Interviewer: What surface does this 91-residue minibinder cover on its target, the ATP synthase epsilon chain from unclassified Candidatus Omnitrophota? The target sequence may be just one domain of that protein.

Target: MSNFDLTVITPEGVIYDEKIDMVIVPGKEGGLGILSHHIPLISALKKGEIRIKKEEKRKKIEIEKGFMKVDKDGVEILIQTTVNSQQ

Starting binder: GMFRASRRFTRAVKRWFRAKREGSPEAAALKAEIEALRDRMIRILRRLPGGAYYVEEEEEEEDEYEYGYYYLTEEDLPEMMRFLRRMVRRL

Computed backbone of the complex, before any changes:
């Protein structure tokens, strides 16, 4: 099973930092799927969901805007998602 | 280049959160490193032609070339620069 690191960072902290199988991000032209061995890429991300696949588990992270860097070691995503609630 | 700078930036930010949580004196040095890496990444972005995709060749640690694409439009470039500044300011 080929996996890679995914790190998602906000100004408030690191909200995801694990090895995963696949991530789908909201790219400019729609969902962009990243697997291991993806060619190095820096891309803008639009409002939408980051969808993470780790084995049989699925996780979603909603974002307003962000930037992604892919290299041979994994994926780094920077977002400015802030509060989720007024409570 | 940009890929190496971004990798260092992410690593420094992760260490900074830990240092800040622990009250470590390393926090100030890490913040300064993050600010320097922000400025380096911004300088790289300013030199990219707007609305273009590039292959950047760069020799790395193991004698292999590293290259990649910038999937950014002309409007994305100033936006990414503002994003980097805002993110570091909020840390």
């Amino acid at each position: 099973m080929s996996n890679f690191d995914l790190t998602v960072i906000t100004p408030e902290g690191v909200i995801y930092d694990e090895k995963i199988d696949m991530v789908i991000v909201p790219g400019k032209e729609g969902g962009l799927g990243i697997l291991s061995h993806h060619i190095p890429l820096i891309s803008a991300l639009k409002k939408g969901e980051i969808r993470i696949k780790k084995e049989e588990k699925r996780k979603k992270i909603e974002i307003e805007k962000g930037f992604m860097k892919v290299d041979k070691d994994g994926v780094e995503i920077l977002i400015q998602t802030t509060v989720n609630s007024q409570q | 280049g940009m890929f190496r700078a971004s990798r260092r930036f992410t690593r420094a930010v992760k260490r900074w959160f830990r240092a800040k949580r622990e009250g470590s004196p390393e926090a100030a040095a890490l913040k300064a490193e993050i600010e320097a890496l922000r400025d380096r990444m911004i300088r790289i972005l300013r030199r990219l032609p707007g609305g273009a995709y590039y292959v950047e060749e760069e020799e790395e640690e193991e004698d292999e070339y590293e290259y990649g694409y910038y999937y950014l439009t002309e409007e994305d470039l100033p936006e990414m620069m503002r994003f980097l500044r805002r993110m570091v300011r909020r840390l």

Designer: It covers several strands and adjoining loops, a largely nonpolar surface with scattered charges. The binder's first and third helices lie against it, and its second strand pairs with the target's backbone around Ile42. All structures and effects discussed here come from computation, not from experiment.

Interviewer: In the binder's first helix, Val13 packs against the target's Ile9. What does V13N do?

Designer: The variant comes out behind the starting design in the prediction. Asparagine only grazes Ile9, and a few contacts shift elsewhere. A polar amide is probably a poor substitute for valine beside a hydrocarbon side chain.

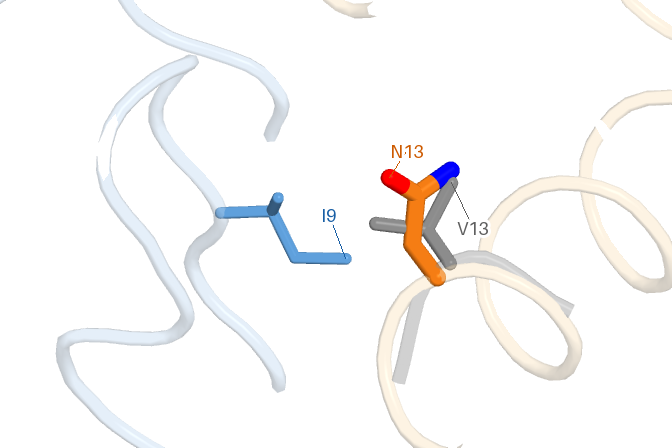
V13N beside the target's Ile9, with the old side chain gray, the new one orange and target residues blue. Only one of the repeated predictions is pictured each time, with dashes for its possible hydrogen bonds; the text counts only contacts that most of the models share.

Interviewer: Further along that helix, Phe17 rests on the target's Glu12, Gly13 and Val14. What about F17Y?

Designer: The predicted effect is negative. Tyrosine stays on Gly13 and Val14 and forms a hydrogen bond to the Gly13 backbone, but loses Glu12. The new bond may not repay the lost packing and the cost of taking a hydroxyl out of water.

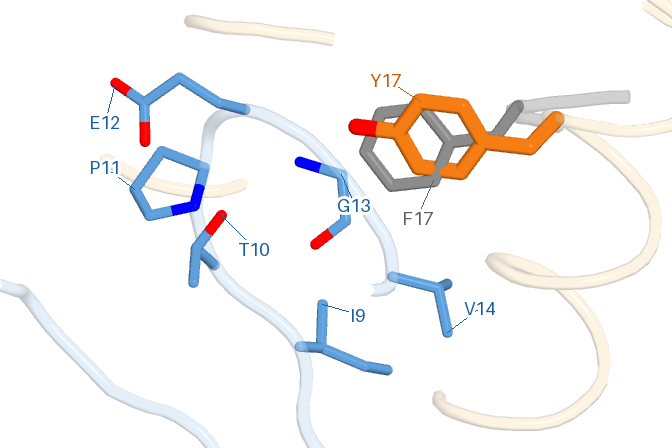
F17Y with the target's stretch from Ile9 to Val14.

Interviewer: The binder's Phe83, in the third helix, contacts the target's Phe67, Leu78, Ile79 and Gln80. How does F83E fare?

Designer: It comes out about level in the prediction. Glutamate keeps only Gln80, giving up the nonpolar partners. The contacts do not explain why that costs so little.

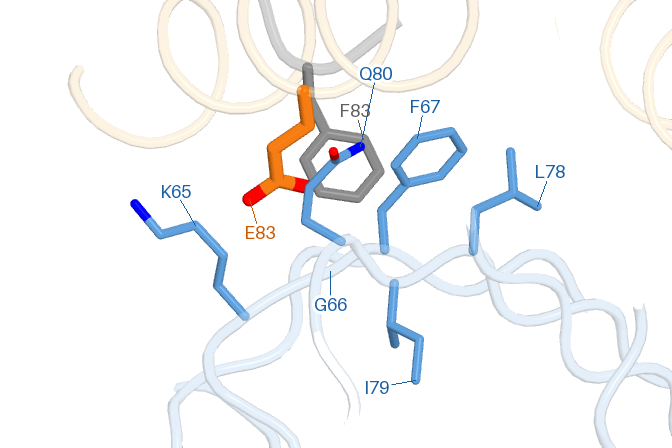
F83E with target residues including Phe67, Leu78, Ile79 and Gln80.

Interviewer: Leu91 ends the binder chain and sits against the target's Pro11. What happens with L91A?

Designer: This mutation is predicted to impair binding. Alanine makes no lasting contact with the target, and the binder's Phe17 also loses the target's Val14. A methyl group seems too short to cover the proline ring.

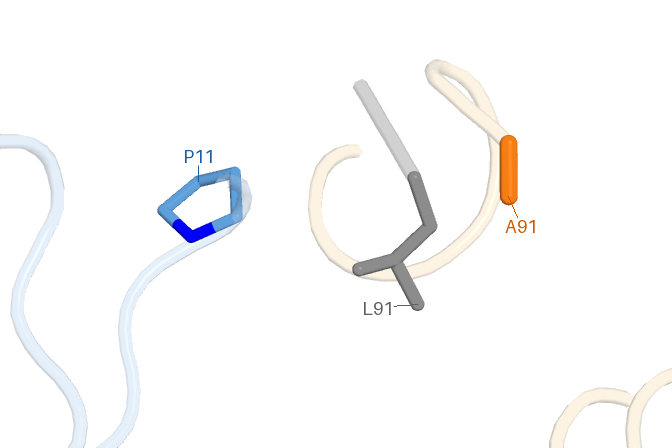
L91A next to the target's Pro11.

Interviewer: V13Y puts an aromatic ring where the binder's valine meets the target's Ile9. What is the result?

Designer: The predicted effect is neutral. Tyrosine keeps Ile9, reaches the target's Gly13 and Val14, and hydrogen-bonds to the backbone of the target's Thr10. Those additions may just offset the cost of fitting a larger residue. The starting design remains the current lead.

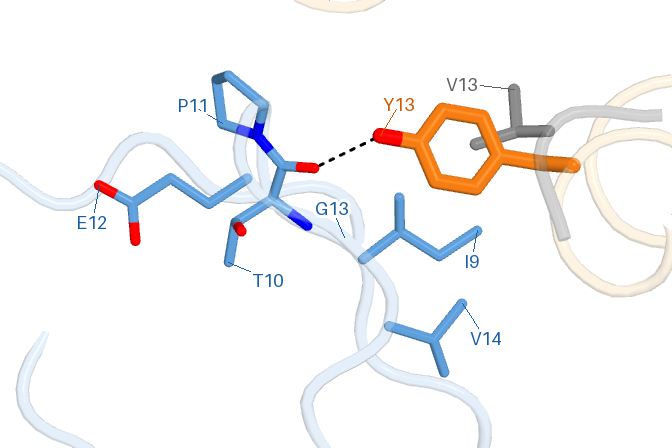
V13Y with the target's residues from Ile9 to Val14.

Interviewer: In the third helix, the binder's Arg90 packs on the target's Pro11 and forms a salt bridge with Glu12. What does R90L do?

Designer: It comes out ahead in the prediction and becomes the current lead. Leucine keeps the Pro11 contact without the salt bridge. An exposed ion pair is often worth little because water competes for both charges, so a compact nonpolar group that also favors helices may serve better here.

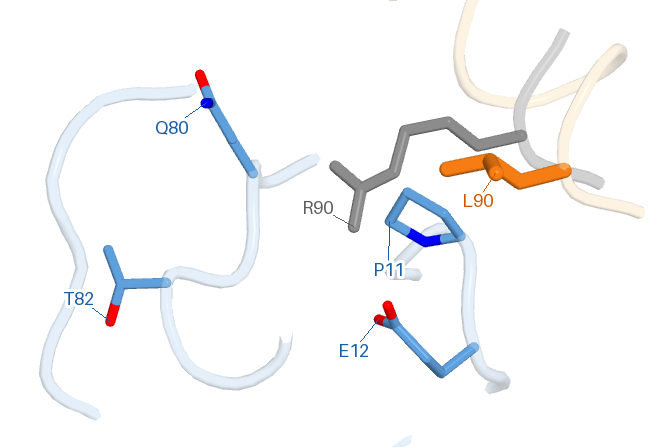
R90L with the target's Pro11, Glu12, Gln80 and Thr82.

Interviewer: Ser6, in the binder's first helix, touches the target's Lys69 and hydrogen-bonds to Glu76. How does S6W compare with the current lead?

Designer: It is predicted to improve binding, so the current lead now carries both R90L and S6W. The hydrogen bond goes, but tryptophan packs against the target's Ile42, Phe67, Met68, Lys69, Glu76 and Leu78. The broad indole ring probably fills space that serine left open, burying nonpolar surface across several strands.

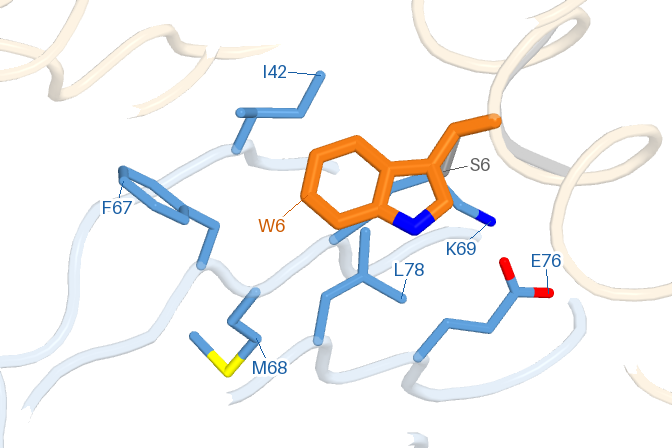
S6W among the target's Ile42, Phe67, Met68, Lys69, Glu76 and Leu78.

Interviewer: On that background, the binder's Val13 still contacts the target's Ile9. What about V13F?

Designer: The variant falls behind in the prediction. Phenylalanine touches only Ile9, adding bulk without new partners. Tyrosine's backbone hydrogen bond and wider reach may be what let it break even, although it was assessed on the earlier design.

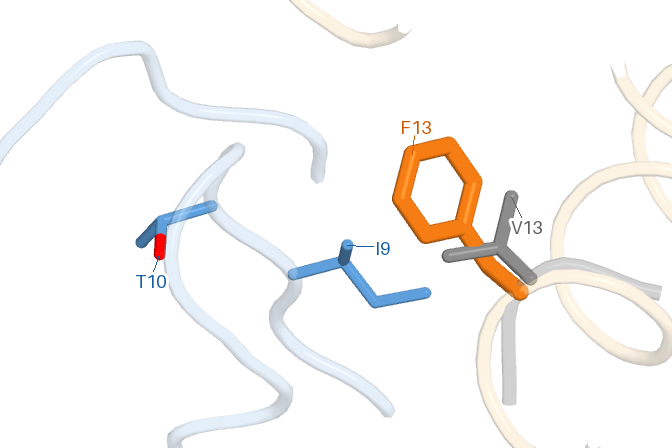
V13F beside the target's Ile9 and Thr10.

Interviewer: Leu72 lies in the loop after the binder's second strand, against the target's Ile42, Ser43, Ala44 and Phe67. What does L72D do?

Designer: Here the predicted effect is negative. Aspartate barely reaches Ser43, and the binder's Thr10, Tyr67 and Tyr71 each lose a contact too. A short, charged side chain likely cannot replace leucine on this mostly nonpolar patch.

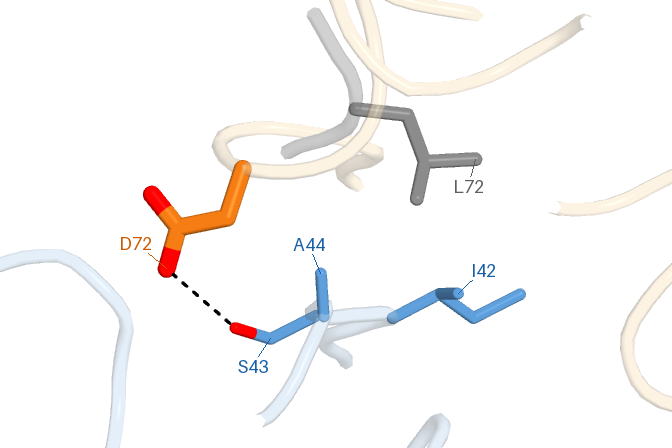
L72D with the target's Ile42, Ser43 and Ala44, the old binder laid onto the new pose.

Interviewer: F83M changes the binder's ring that lies on the target's Phe67, Leu78, Ile79 and Gln80. How does it do?

Designer: Predicted binding is essentially unchanged. Methionine, flexible and nonpolar, keeps all those partners, and the binder's Asp76 gains a contact with Phe67. Since glutamate was also tolerated, the position does not appear to need a ring.

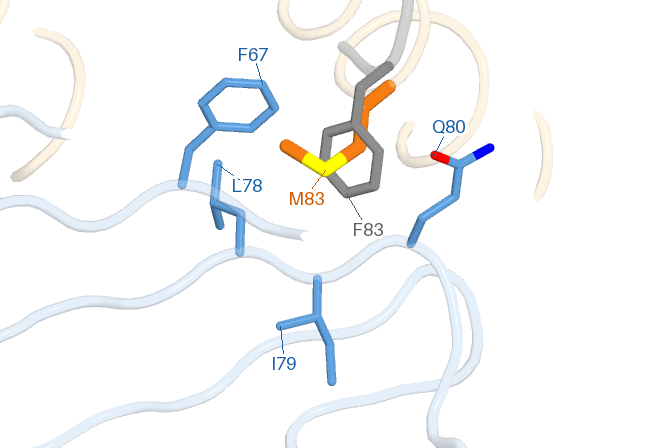
F83M with the target's Phe67, Leu78, Ile79 and Gln80.

Interviewer: What if the binder's Leu72, on the target's Ile42, Ser43, Ala44 and Phe67, becomes aromatic through L72Y?

Designer: That variant comes out far behind in the prediction. Tyrosine manages only a glancing contact with Ala44. The long, rigid side chain probably does not fit where leucine sits, so its extra surface goes unused.

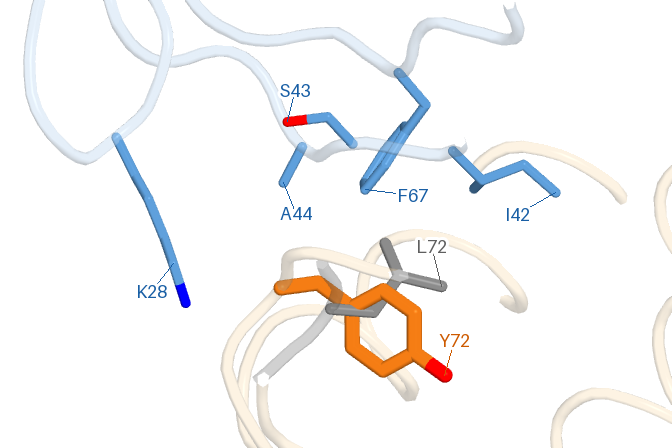
L72Y with the target's Lys28, Ile42, Ser43, Ala44 and Phe67.

Interviewer: And L72A, which shortens the leucine on that same patch?

Designer: It is predicted to impair binding, though less severely than tyrosine. Alanine scarcely touches Ala44, and the binder's Met87 loses the target's Thr10. With charged, larger and smaller replacements all losing the packing, the likely requirement is a nonpolar side chain of about leucine's size and shape.

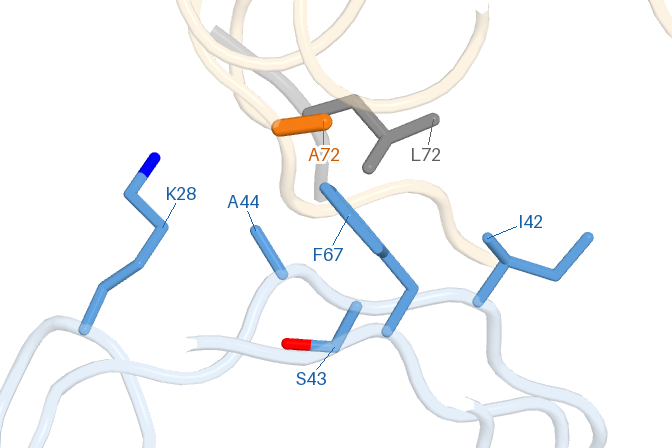
L72A with the target's Lys28, Ile42, Ser43, Ala44 and Phe67.

Interviewer: The binder's own Thr10, in the first helix, packs on the target's Thr7, Ile9 and Glu76 and hydrogen-bonds to that glutamate. What comes of T10V?

Designer: The prediction has it about even with the current lead. Valine has nearly threonine's shape and keeps the same packing without the hydrogen bond. That suggests the hydroxyl brings little net benefit.

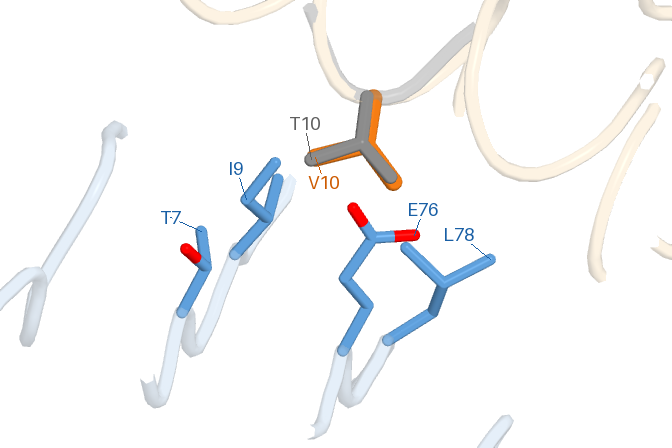
T10V with the target's Thr7, Ile9, Glu76 and Leu78.

Interviewer: In the current lead, Tyr71 on the second strand makes backbone hydrogen bonds with the target's Ile42 and Ala44 and packs on Ser43. What does Y71L do?

Designer: The predicted effect is negligible. Leucine contacts the target's Leu41 and Ser43 and keeps the backbone pairing with Ile42, though not with Ala44. The binder's Met87 also loses the target's Ile9. Strand pairing uses main-chain atoms, which may be why the ring is dispensable.

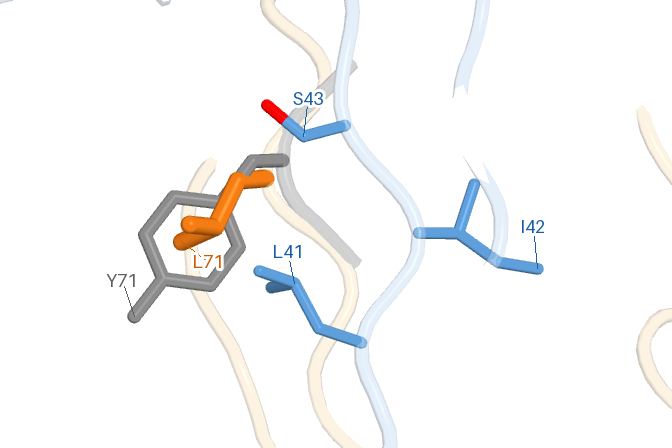
Y71L with the target's Leu41, Ile42 and Ser43.

Interviewer: Near the binder's N-terminus, Phe3 lies on the target's Pro40, Leu41, Ile42 and Lys69. How does F3Q fare?

Designer: It comes out neither ahead nor behind in the prediction. Glutamine retains only Lys69. The nearby Trp6 still covers Ile42 and might cushion the loss, but the contacts alone do not account for the result.

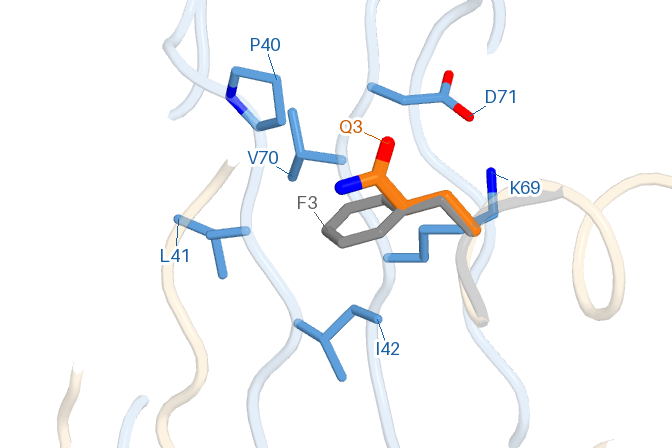
F3Q with target residues including Pro40, Leu41, Ile42 and Lys69.

Interviewer: Y71I places a beta-branched residue where the binder's tyrosine pairs with the target's Ile42 and Ala44 and touches Ser43. What follows?

Designer: Predicted binding stays about the same. Isoleucine, which suits strands, preserves the pairing with both residues and packs on Leu41 and Ser43. As with leucine, the backbone seems to matter more than the choice among these side chains.

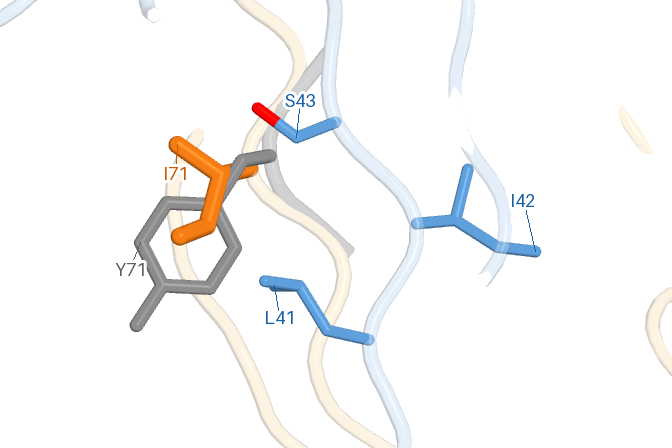
Y71I with the target's Leu41, Ile42 and Ser43.

Interviewer: The binder's Glu79, in the third helix, packs against the target's Lys65 and forms a salt bridge with it. What about E79D?

Designer: No appreciable change is predicted. The shorter aspartate loses the salt bridge and only brushes the target's Lys65 and Phe67, so that ion pair probably contributes little.

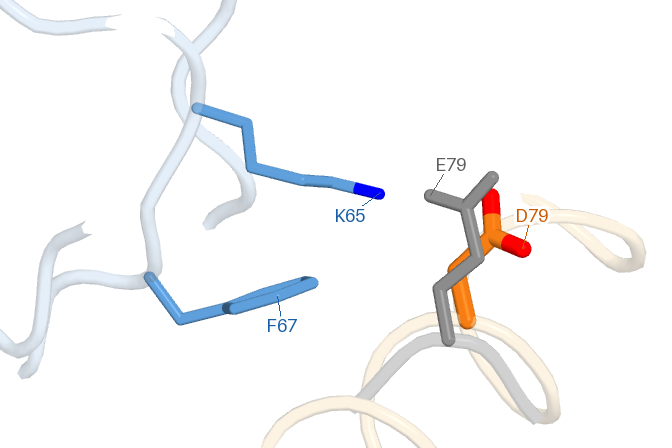
E79D beside the target's Lys65 and Phe67.

Interviewer: And E79L, which removes the charge facing the target's Lys65?

Designer: This variant is level with the current lead in the prediction. Leucine packs on Lys65 with no salt bridge, and elsewhere the binder's Arg7 comes near the target's similarly charged Lys72. Like aspartate, it suggests that the charge pairing is optional.

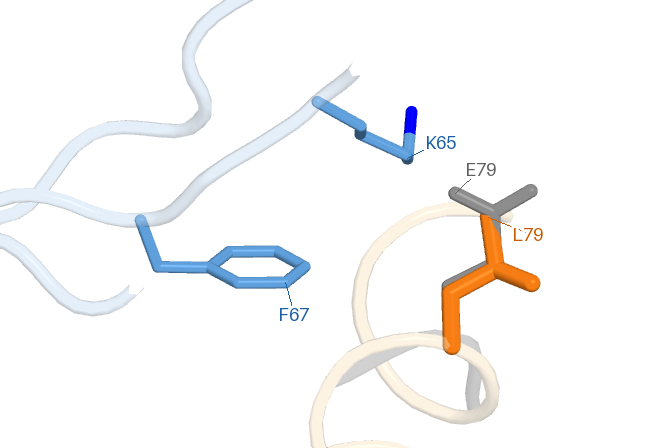
E79L beside the target's Lys65 and Phe67.

Interviewer: Which design is best overall?

Designer: The one carrying R90L and S6W, with no other mutation kept. It comes out far ahead of the start in the prediction, and its interface is modelled with confidence.

Final binder: GMFRAWRRFTRAVKRWFRAKREGSPEAAALKAEIEALRDRMIRILRRLPGGAYYVEEEEEEEDEYEYGYYYLTEEDLPEMMRFLRRMVRLL

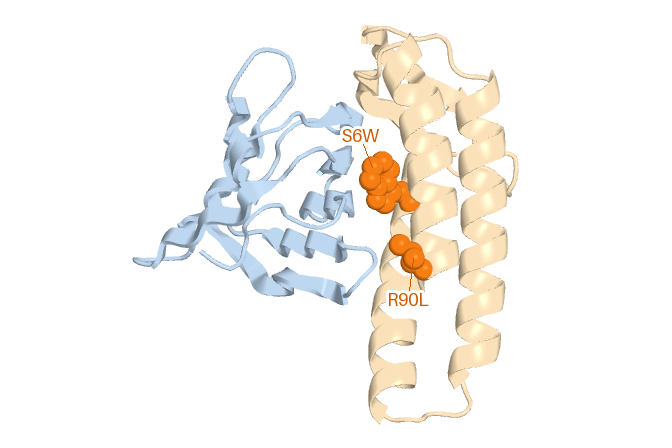
The whole final complex, with the target pale blue, the binder pale orange and the side chains that differ from the start as orange spheres.

Interviewer: So what does this target want from a binder?

Designer: The predictions favor nonpolar side chains sized to their sites. That means a large aromatic such as tryptophan at binder position 6, spanning the target's Ile42, Phe67 and Leu78, and leucine at 72, against Ile42, Ala44 and Phe67. They also favor leucines at 90 and 91 over the target's Pro11, phenylalanine at 17 by its Gly13 and Val14, and valine at 13 on its Ile9, where tyrosine does about as well. The strand pairing with the target's Ile42 persists into the final design.

Binder positions 3, 10, 71, 79 and 83 tolerate the replacements tried, and the salt bridges to the target's Glu12 and Lys65 appear expendable. The predictions argue against asparagine or phenylalanine at 13, an added hydroxyl at 17, shortening 91 to alanine, and a charged, tiny or especially a bulky aromatic side chain at 72.